The target is the molybdopterin synthase sulfur carrier subunit from an unclassified Candidatus Bathyarchaeota.

Target sequence: MSARALPVLVSKSLHVSVRFFTTLREVTGKKEETLEFPKGKTVTVDRVLKRLTQRYGREFVEYVYDGKTGEVKGFIQFLVNGRSTSSLKGLATRLADGDVLAIIPPVGGG

Starting antibody Fv, with heavy chain (HC) and light chain (LC) each numbered sequentially: VH: QVQLQQPGAELVKPGASVKLSCKASGYDITFDQMHWVKQRPGRGLEWIGRIEPRDDNVKYNEKFKSKATLTVDKPSSTAYMQLSSLTSEDSAVYYCAREVEGGDGDELYWGQGTTVTVSS VL: QAVVTQESALTTSPGETVTLTCRSSTGAVTYPMTANWVQEKPDHLFTGLIGGTSNRIPGVPARFSGSLIGNKAALTITGAQTEDEAIYFCALDDYYPLVFGGGTKLTVL

The two are predicted to dock like this:
């Protein structure tokens, strides 16, 4: 006897999991966070970073960005599903639903 | 096209509370921050605070922490600001503004404002 | 406490280029601090013009542009029109609170 068909719920969201390491765990208070974005908009590493600055404010910004240039500090690694963004499109690397972004500062904070 | 609908006016008595509404249409309210701004003649614009509807995370201007309470009713796509213990200093126009993440930066879309008049 | 300073008033003529500026007391306007520009017309009609310092909001005429000039954010109107007569507010996002300038009254004669 077949179950009655349930309505199919189509998610309106693109979900990206962000994993924090070392000092960024202290800054955010978290090891991991899932972010939601509306489907139909391009989501890049840079856009994820902007969302995180809105959430965590000055401490996150000062750790991640160079105060003179406004650019992300060169010693921070970004991995999308384990793959370095330096072998992809850097901060312009696009993220898909279910992707994992790891933000890895250097050992020793700095 | 994005619209933020606010009632035009509220007339209230000193000491009372008022709950101002901001109904969003044309987007899913859960994805963008909602800001509230106060305008008094000769006093410019003051940021009251903002709410992230996804997890009800709110940040307030310290000046308004004990005056304003920001909430969102997601099913009705409506943001609210409650103002408590009203005085003549609370007579102002209050705007909601949606902050949208743009490609190169954030974009603000403004409601038409609600004029609150606190009068005996 | 940050103070955001704008010219109190500027006068221009139709067809001319005018630049409004926005200065923070806490330092230069640089990423990740951003500026937003908002136009106010009579009856409290607010229209967003620029977000993220330089991003023109969809539907805003191309004569409006945002930029950085020295330590300040700037709104430039290239080829001003009579309907551009309004009050222009700058809002700086300095990691909360969002801080508004006092507004610039632009007269177009």
């Amino acid at each position: 006897m077949s179950a009655r068909a349930l309505p199919v719920l189509v998610s309106k969201s693109l979900h990206v999991s962000v994993r924090f390491f070392t000092t960024l765990r202290e800054v955010t208070g978290k090891k991991e966070e899932t972010l939601e974005f509306p489907k139909g908009k391009t989501v890049t590493v840079d856009r994820v970073l902007k969302r995180l600055t809105q959430r965590y404010g000055r401490e996150f910004v000062e750790y991640v960005y160079d105060g003179k240039t406004g650019e992300v500090k060169g010693f921070i690694q970004f991995l999308v599903n384990g793959r370095s963004t330096s072998s992809l499109k850097g901060l312009a690397t696009r993220l898909a639903d279910g992707d994992v972004l790891a933000i890895i500062p250097p050992v020793g904070g700095g | 096209q994005v619209q933020l609908q606010q009632p035009g006016a509220e007339l209230v008595k000193p000491g009372a509370s008022v709950k101002l509404s901001c109904k969003a249409s044309g987007y899913d309210i859960t994805f963008d921050q909602m800001h509230w701004v106060k305008q008094r003649p000769g006093r410019g614009l003051e940021w009251i605070g903002r709410i992230e509807p996804r997890d009800d995370n709110v940040k307030y201007n310290e000046k308004f922490k004990s005056k304003a309470t920001l909430t969102v009713d997601k099913p009705s796509s409506t943001a609210y600001m409650q103002l408590s213990s009203l005085t003549s200093e609370d007579s102002a126009v209050y705007y909601c503004a949606r902050e949208v993440e743009g490609g190169d930066g954030d974009e603000l879309y403004w409601g038409q404002g609600t004029t609150v008049t606190v009068s005996s | 406490q940050a103070v955001v300073t704008q010219e109190s008033a500027l006068t221009t003529s139709p067809g001319e280029t005018v630049t409004l500026t926005c200065r923070s007391s806490t330092g230069a306007v640089t990423y990740p601090m951003t500026a937003n520009w908002v136009q106010e017309k009579p009856d409290h009609l607010f229209t967003g013009l620029i977000g993220g310092t330089s991003n023109r909001i969809p539907g805003v005429p191309a004569r409006f542009s945002g930029s950085l000039i020295g330590n300040k954010a700037a709104l430039t109107i290239t080829g001003a029109q009579t309907e551009d007569e309004a009050i222009y507010f700058c809002a700086l996002d300095d990691y909360y609170p969002l801080v508004f300038g006092g507004g610039t009254k632009l007269t177009v004669l």

All structures and outcomes here are computed predictions, untested by experiment.

HC F31 rests against target S13, E36, F37 and P38, and HC E52 forms a salt bridge with target R55. What is the effect of HC F31M with HC E52Q on binding?

Negative, in the prediction. The variant cannot be placed reliably on the target, so its contacts are unknown. Losing either the aromatic ring or the negative charge could be responsible. The starting design remains the template for further swaps.

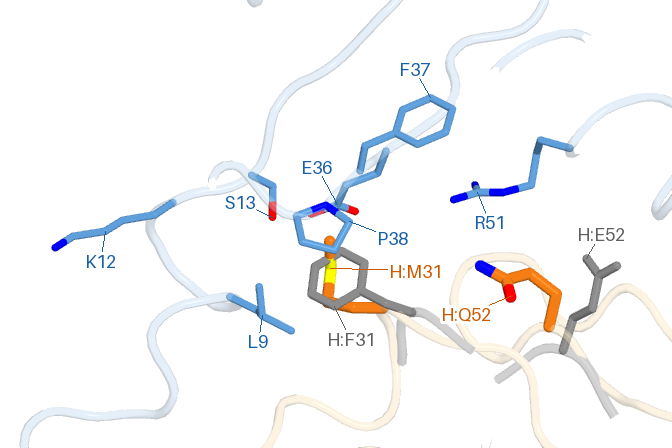
HC F31M and HC E52Q near target S13, E36, F37, P38 and R51, with old side chains gray, new ones orange and target residues blue. Throughout, dashed lines are the polar contacts of just the one model drawn; the text counts only contacts that most of the models share.

Is binding better after LC Y95H and LC Y96L, where the first tyrosine lies against target R58 and V61 and the second hydrogen-bonds to the backbone of target Q54?

No, it is predicted to be worse. No dependable pose emerges. The smaller side chains may cover this surface less well, though the two swaps cannot be judged separately.

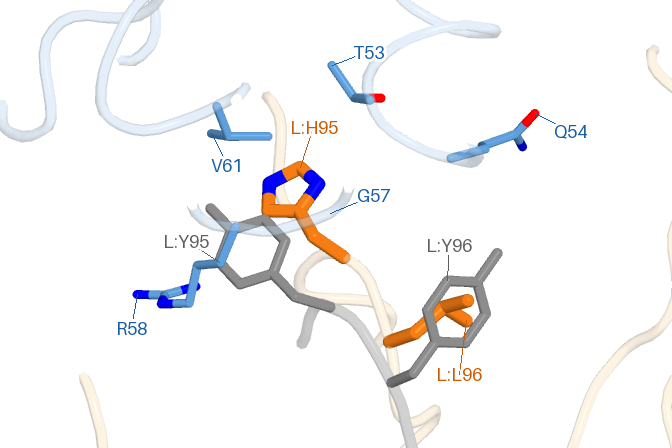
LC Y95H and LC Y96L beside target Q54, R58 and V61.

HC R50 only grazes target Q54, while LC Y31 sits against target Y65 and G70. Could you tell me whether HC R50L with LC Y31N tends to improve or spoil binding?

It tends to spoil predicted binding. The variant's placement is uncertain, so the loss of aromatic packing on target Y65 is only one possible cause.

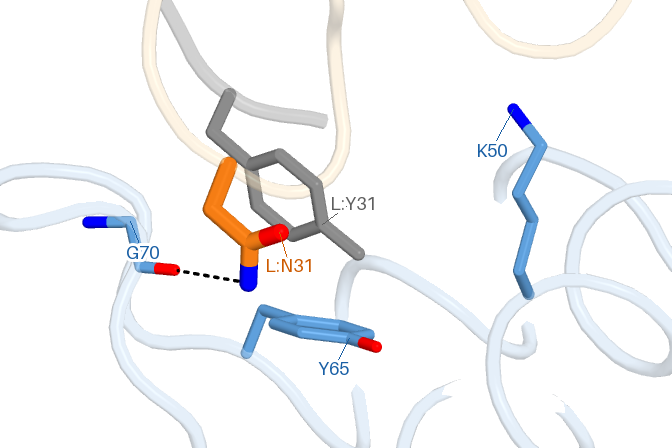
LC Y31N with target K50, Y65 and G70.

Say we engineer HC G102E and HC G103N into the third heavy-chain loop, where the first glycine has no stable contact and the second just brushes target K50. Gain, loss, or no real change?

A predicted gain, and this variant becomes the template. HC E102 forms a salt bridge with target K41, and HC N103 hydrogen-bonds to target R47. Elsewhere, LC P32 picks up target Y65 and LC Y31 leaves target G70. Giving the basic residues polar partners plausibly helps, and replacing glycines may also steady the loop.

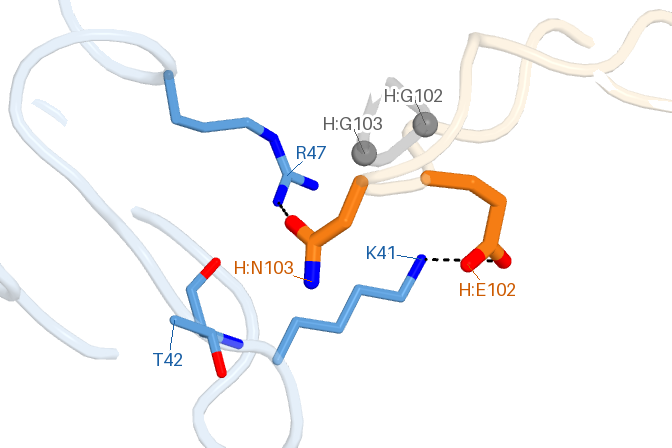
HC G102E and HC G103N near target K41, T42 and R47.

In this template HC N103 hydrogen-bonds to target R47, and LC Y96 has no lasting contact. What verdict describes the binding consequence of HC N103D with LC Y96E?

Decline, as modelled. HC D103 makes a salt bridge with target R47, LC E96 finds no steady partner, and HC F31 loses its packing on target E36. The new charge pair may not repay the cost of drawing acidic groups partly out of water.

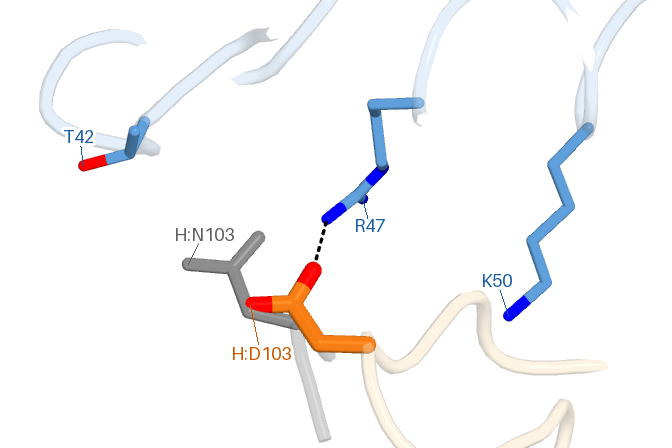
HC N103D beside target T42, R47 and K50.

HC E102 pairs with target K41, and LC Y95 nestles against target T53, G57, R58 and V61. Is HC E102S with LC Y95W harmful or helpful?

Very harmful, the prediction suggests. There is no trustworthy pose to inspect. Tryptophan may be too bulky for this site, the lost salt bridge may matter, or both.

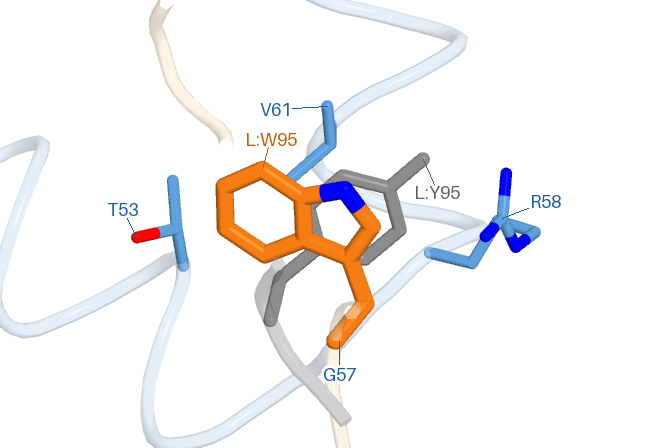
LC Y95W with target T53, G57, R58 and V61.

What is the effect of HC E52N with HC N103Y, which replace a salt-bridge partner of target R55 and a hydrogen-bond partner of target R47, respectively?

Strongly negative for predicted binding. The complex settles into no reliable arrangement. Disturbing the partners of both target arginines is a plausible cause, but neither swap can be singled out.

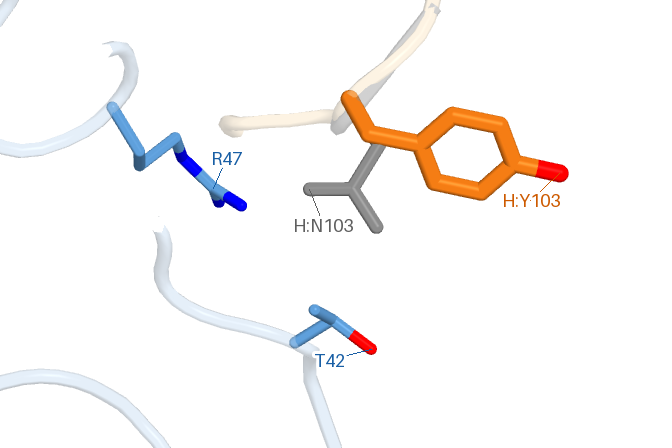
HC N103Y near target T42 and R47, with the variant laid onto the template's pose.

HC E101 forms salt bridges with target R47 and R51, leans on the latter, and makes a backbone hydrogen bond with target K41. Is binding better after HC E101W, or not?

Better, yes, by prediction, and the swap joins the template. The tryptophan keeps the backbone bond and spreads across target F37, P38, K41, T42, V43 and R47. Burying this broad surface, which can include the carbon stems of lysine and arginine, seems to outweigh losing the salt bridges and a hydrogen bond from HC D106 to target Q54.

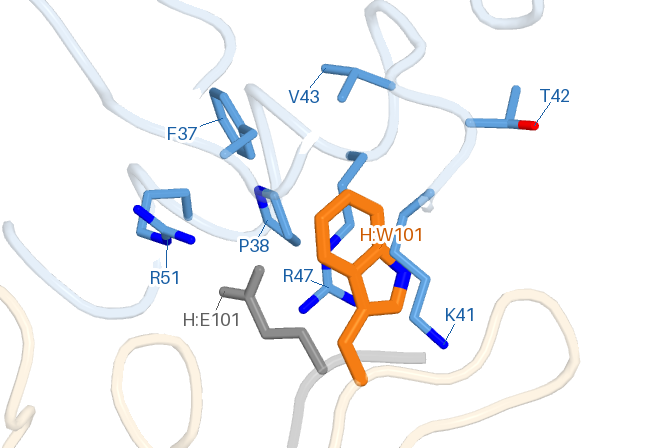
HC E101W among target F37, P38, K41, V43, R47 and R51.

HC R54 lies against target E36 and forms a salt bridge with it, while LC Y95 contacts target R58 and V61. Would you expect HC R54Q with LC Y95F to improve or spoil binding?

It is expected to improve it, and both swaps enter the template. HC Q54 hydrogen-bonds to target R51 and the backbone of target E36, and LC F95 covers target G57 and V61. HC N57 now meets target R55, and HC D106 regains its bond to target Q54. Removing a positive charge near target R51 and R55 may ease repulsion, although the less polar LC ring could also contribute.

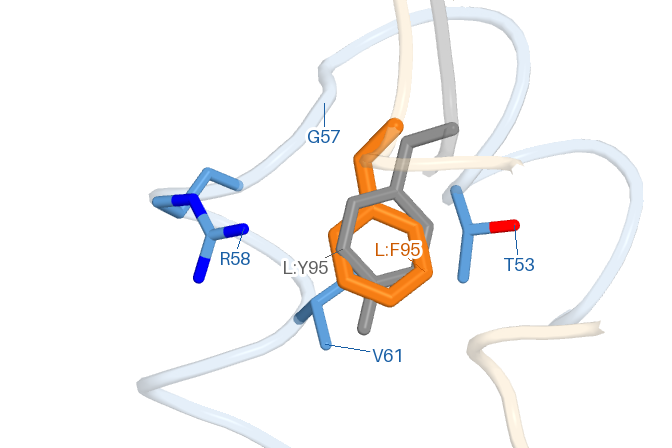
LC Y95F beside target T53, G57, R58 and V61.

HC W101 covers target P38, K41, V43 and R47, with a backbone bond to target K41, and LC Y31 touches target Y65. Suppose we introduce HC W101E and LC Y31T: gain, loss, or no real change?

A large computed loss. HC E101 restores the salt bridges to target R47 and R51, and LC T31 hydrogen-bonds to the backbone of target G70, while HC D106 loses its bridge to target R47. The added polar contacts apparently cannot replace the aromatic packing.

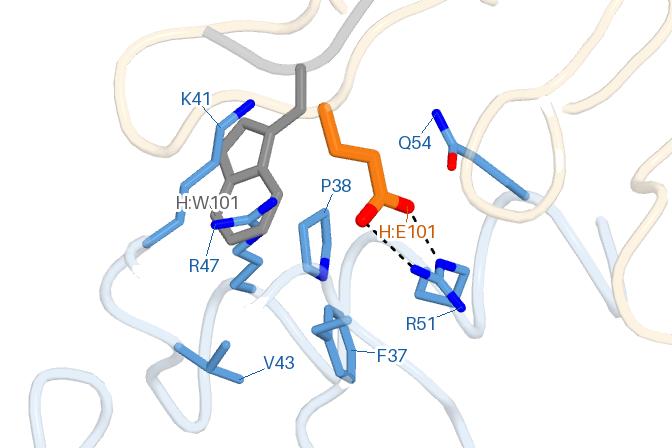
HC W101E with target P38, K41, V43, R47 and R51.

LC P32 sits on target V61 and Y65. How would you sum up LC P32I together with HC W101E, which takes the tryptophan off target P38, K41, V43 and R47?

A steep decline in modelled binding. LC I32 keeps the proline's contacts and adds target G70, while LC Y31 moves from target Y65 to G70. HC E101 pairs with target R47 and R51 but lacks the backbone bond to target K41. The missing tryptophan is the likelier cause, though it is not tested alone here.

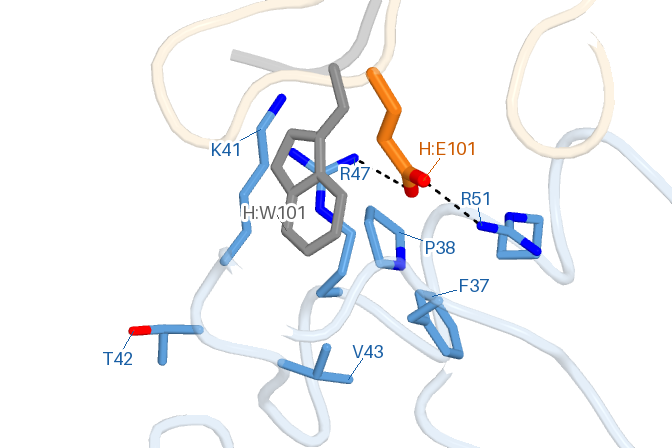
HC W101E near target P38, K41, T42, R47 and R51.

Is it harmful or helpful to return to the starting residues with HC W101E and LC F95Y, when the tryptophan lies over target P38, K41, V43 and R47 and the phenylalanine over target G57 and V61?

Harmful, and predicted to be markedly so. LC Y95 keeps those contacts and adds target R58, and HC E101 again bridges to target R47 and R51. HC E52 loses its own bridge to target R51, so the glutamates may partly compete for one partner while the tryptophan's packing is forfeited.

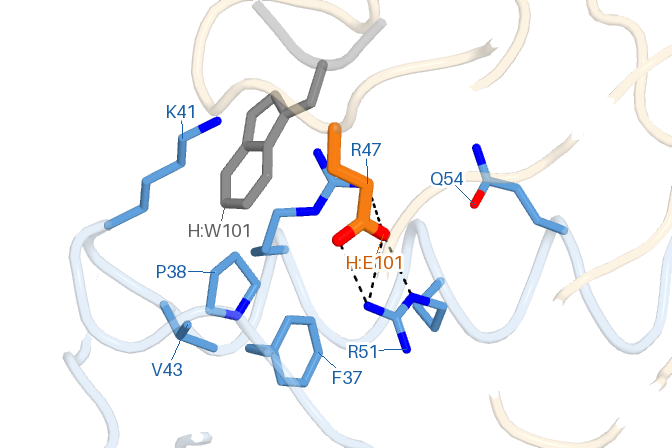
HC W101E beside target F37, P38, R47, R51 and Q54.

What effect do HC W101D and LC Y31F have, replacing the tryptophan on target P38, K41, V43 and R47 and the tyrosine on target Y65?

A strongly negative one, as computed. The binder shifts, with HC D101 pairing with target K50 and LC F31 contacting target V61, Y65, G67 and G70. The salt bridges from HC E52 to target R51 and from HC D106 to target R47 disappear. Aspartate is probably too small and polar to stand in for tryptophan.

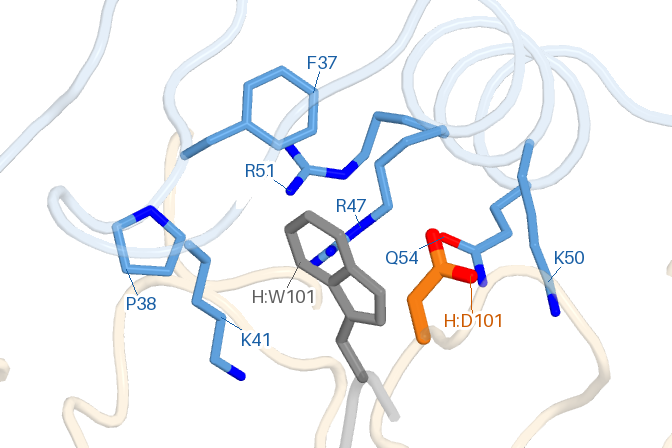
HC W101D with target P38, K41, R47, K50 and R51.

LC P32 touches target V61 and Y65, and LC D94 forms a salt bridge with target R58. Does binding get better with LC P32L and LC D94S?

No, the predicted binding is worse. LC L32 reaches target Y65 and G70 but leaves target V61, and LC S94 holds no stable contact. LC Y31 also loses target Y65, and HC D106 its bond to target Q54. Either the missing charge pair or the rearranged packing could explain it.

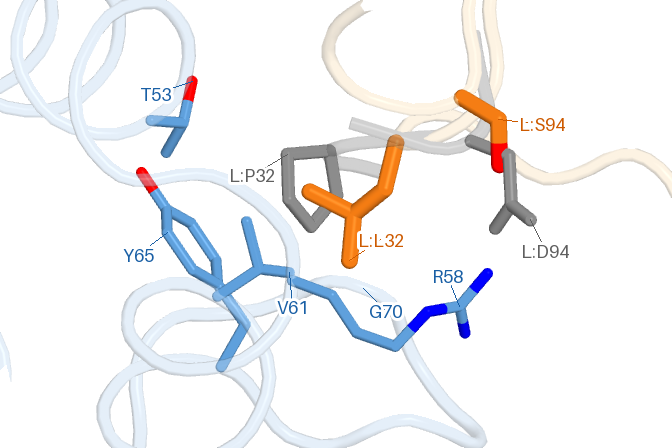
LC P32L and LC D94S near target R58, V61, Y65 and G70.

HC F31 lies on target S13, E36, F37 and P38, and HC R50 now hydrogen-bonds to the backbone of target Q54. Can you say whether HC F31Y with HC R50S tends to improve or spoil binding?

It tends to spoil it badly, in the prediction. HC Y31 keeps the ring's contacts except target S13, and HC S50 has no steady partner. The added hydroxyl may fit poorly, or the arginine's bond may be important; these modest contact changes do not fully explain so large a drop.

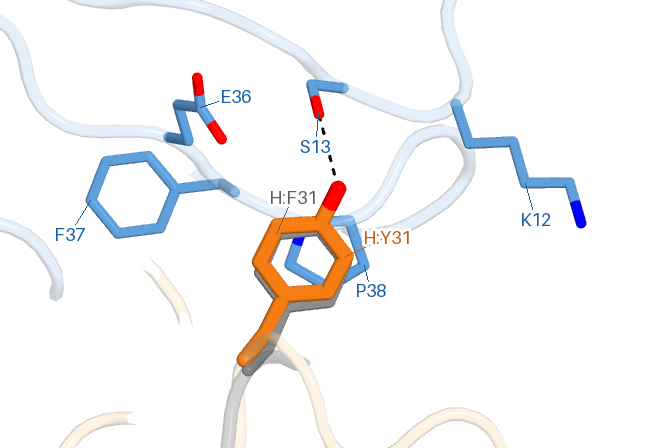
HC F31Y beside target S13, E36, F37 and P38.

Say we pair HC W101E, removing the ring from target P38, K41, V43 and R47, with LC T30N, replacing a threonine bonded to the backbone of target G67. Does binding gain, lose, or hold steady?

It is predicted to lose heavily. LC N30 makes no lasting contact. HC E101 bridges to target R47 and R51, while HC D106 and HC E52 give up their bridges to those residues. Every variant that removes HC W101 fares far worse, whatever the accompanying swap, which points to the tryptophan as the common cause.

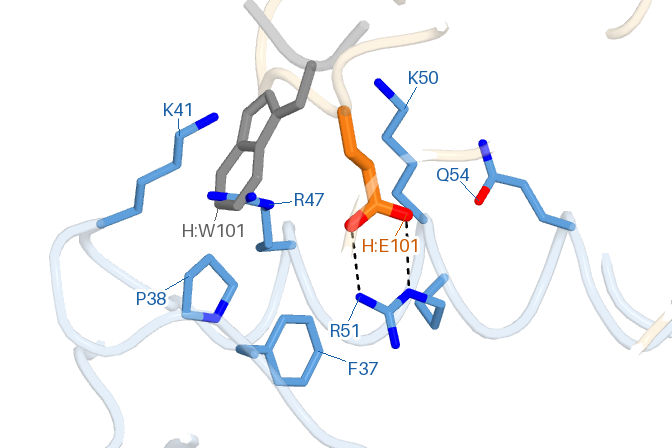
HC W101E among target P38, K41, R47, K50 and R51.

HC F31 covers target S13, E36, F37 and P38, whereas LC D93 has no consistent contact. Briefly, what is the binding consequence of HC F31N with LC D93Q?

A sharp predicted decline. HC N31 hydrogen-bonds to target S13 and still meets target F37 and P38, LC Q93 only skims target Q54, and LC F95 loses target G57. A small amide probably buries this patch less well than a phenyl ring, though the LC swap may also unsettle its loop.

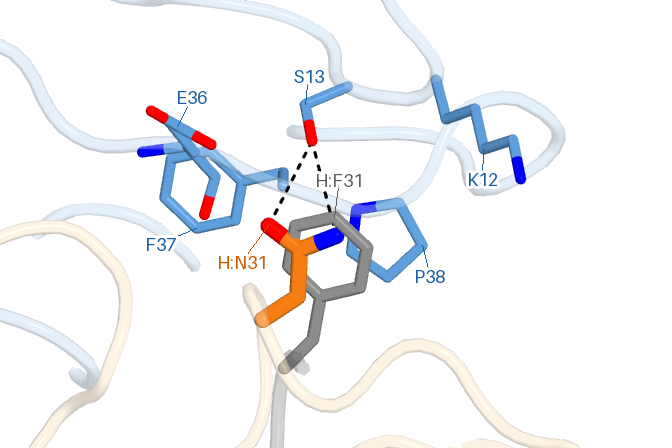
HC F31N with target K12, S13, E36, F37 and P38.

Which design comes out best overall?

It is the template carrying HC R54Q, E101W, G102E and G103N together with LC Y95F. It is predicted to bind far better than the starting design, and its interface is modelled with confidence.

Final sequence: VH: QVQLQQPGAELVKPGASVKLSCKASGYDITFDQMHWVKQRPGRGLEWIGRIEPQDDNVKYNEKFKSKATLTVDKPSSTAYMQLSSLTSEDSAVYYCAREVWENDGDELYWGQGTTVTVSS VL: QAVVTQESALTTSPGETVTLTCRSSTGAVTYPMTANWVQEKPDHLFTGLIGGTSNRIPGVPARFSGSLIGNKAALTITGAQTEDEAIYFCALDDFYPLVFGGGTKLTVL

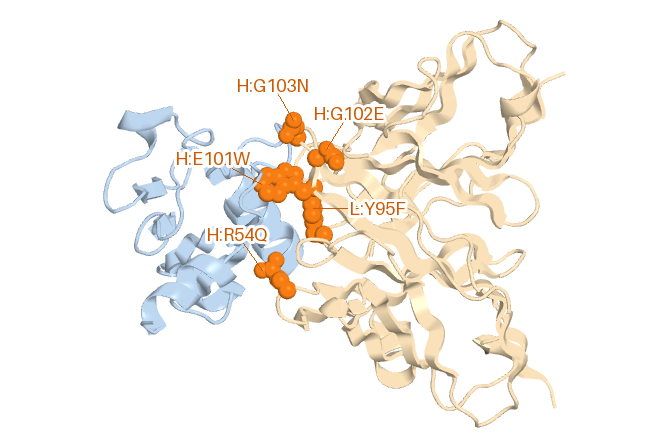
The whole final complex, with the target pale blue, the binder pale orange and side chains that differ from the start as orange spheres.

What does this target want from a binder?

The predictions favor aromatic packing surrounded by well-placed acidic and polar groups. The clearest case is tryptophan at HC 101, over target P38, K41, V43 and R47. Paired swaps give less direct support for phenylalanine at HC 31 on target S13 and E36 to P38, phenylalanine at LC 95 on target G57 and V61, and LC Y31 and P32 around target Y65.

In the favored design, acids meet the target's arginines: HC E52 pairs with target R51 and R55, HC D55 with target R55, HC D106 with target R47, and LC D94 with target R58. HC R50, LC T30 and a neutral glutamine at HC 54 hydrogen-bond to the target's backbone. HC E102 and N103 are favored together over glycines, although their contacts do not persist in the final model.

Above all, the predictions argue against trading HC W101 for an acid, even one that forms salt bridges. They also disfavor variants that remove the ring at HC 31, put histidine or tryptophan at LC 95, or neutralize HC E52 or LC D94.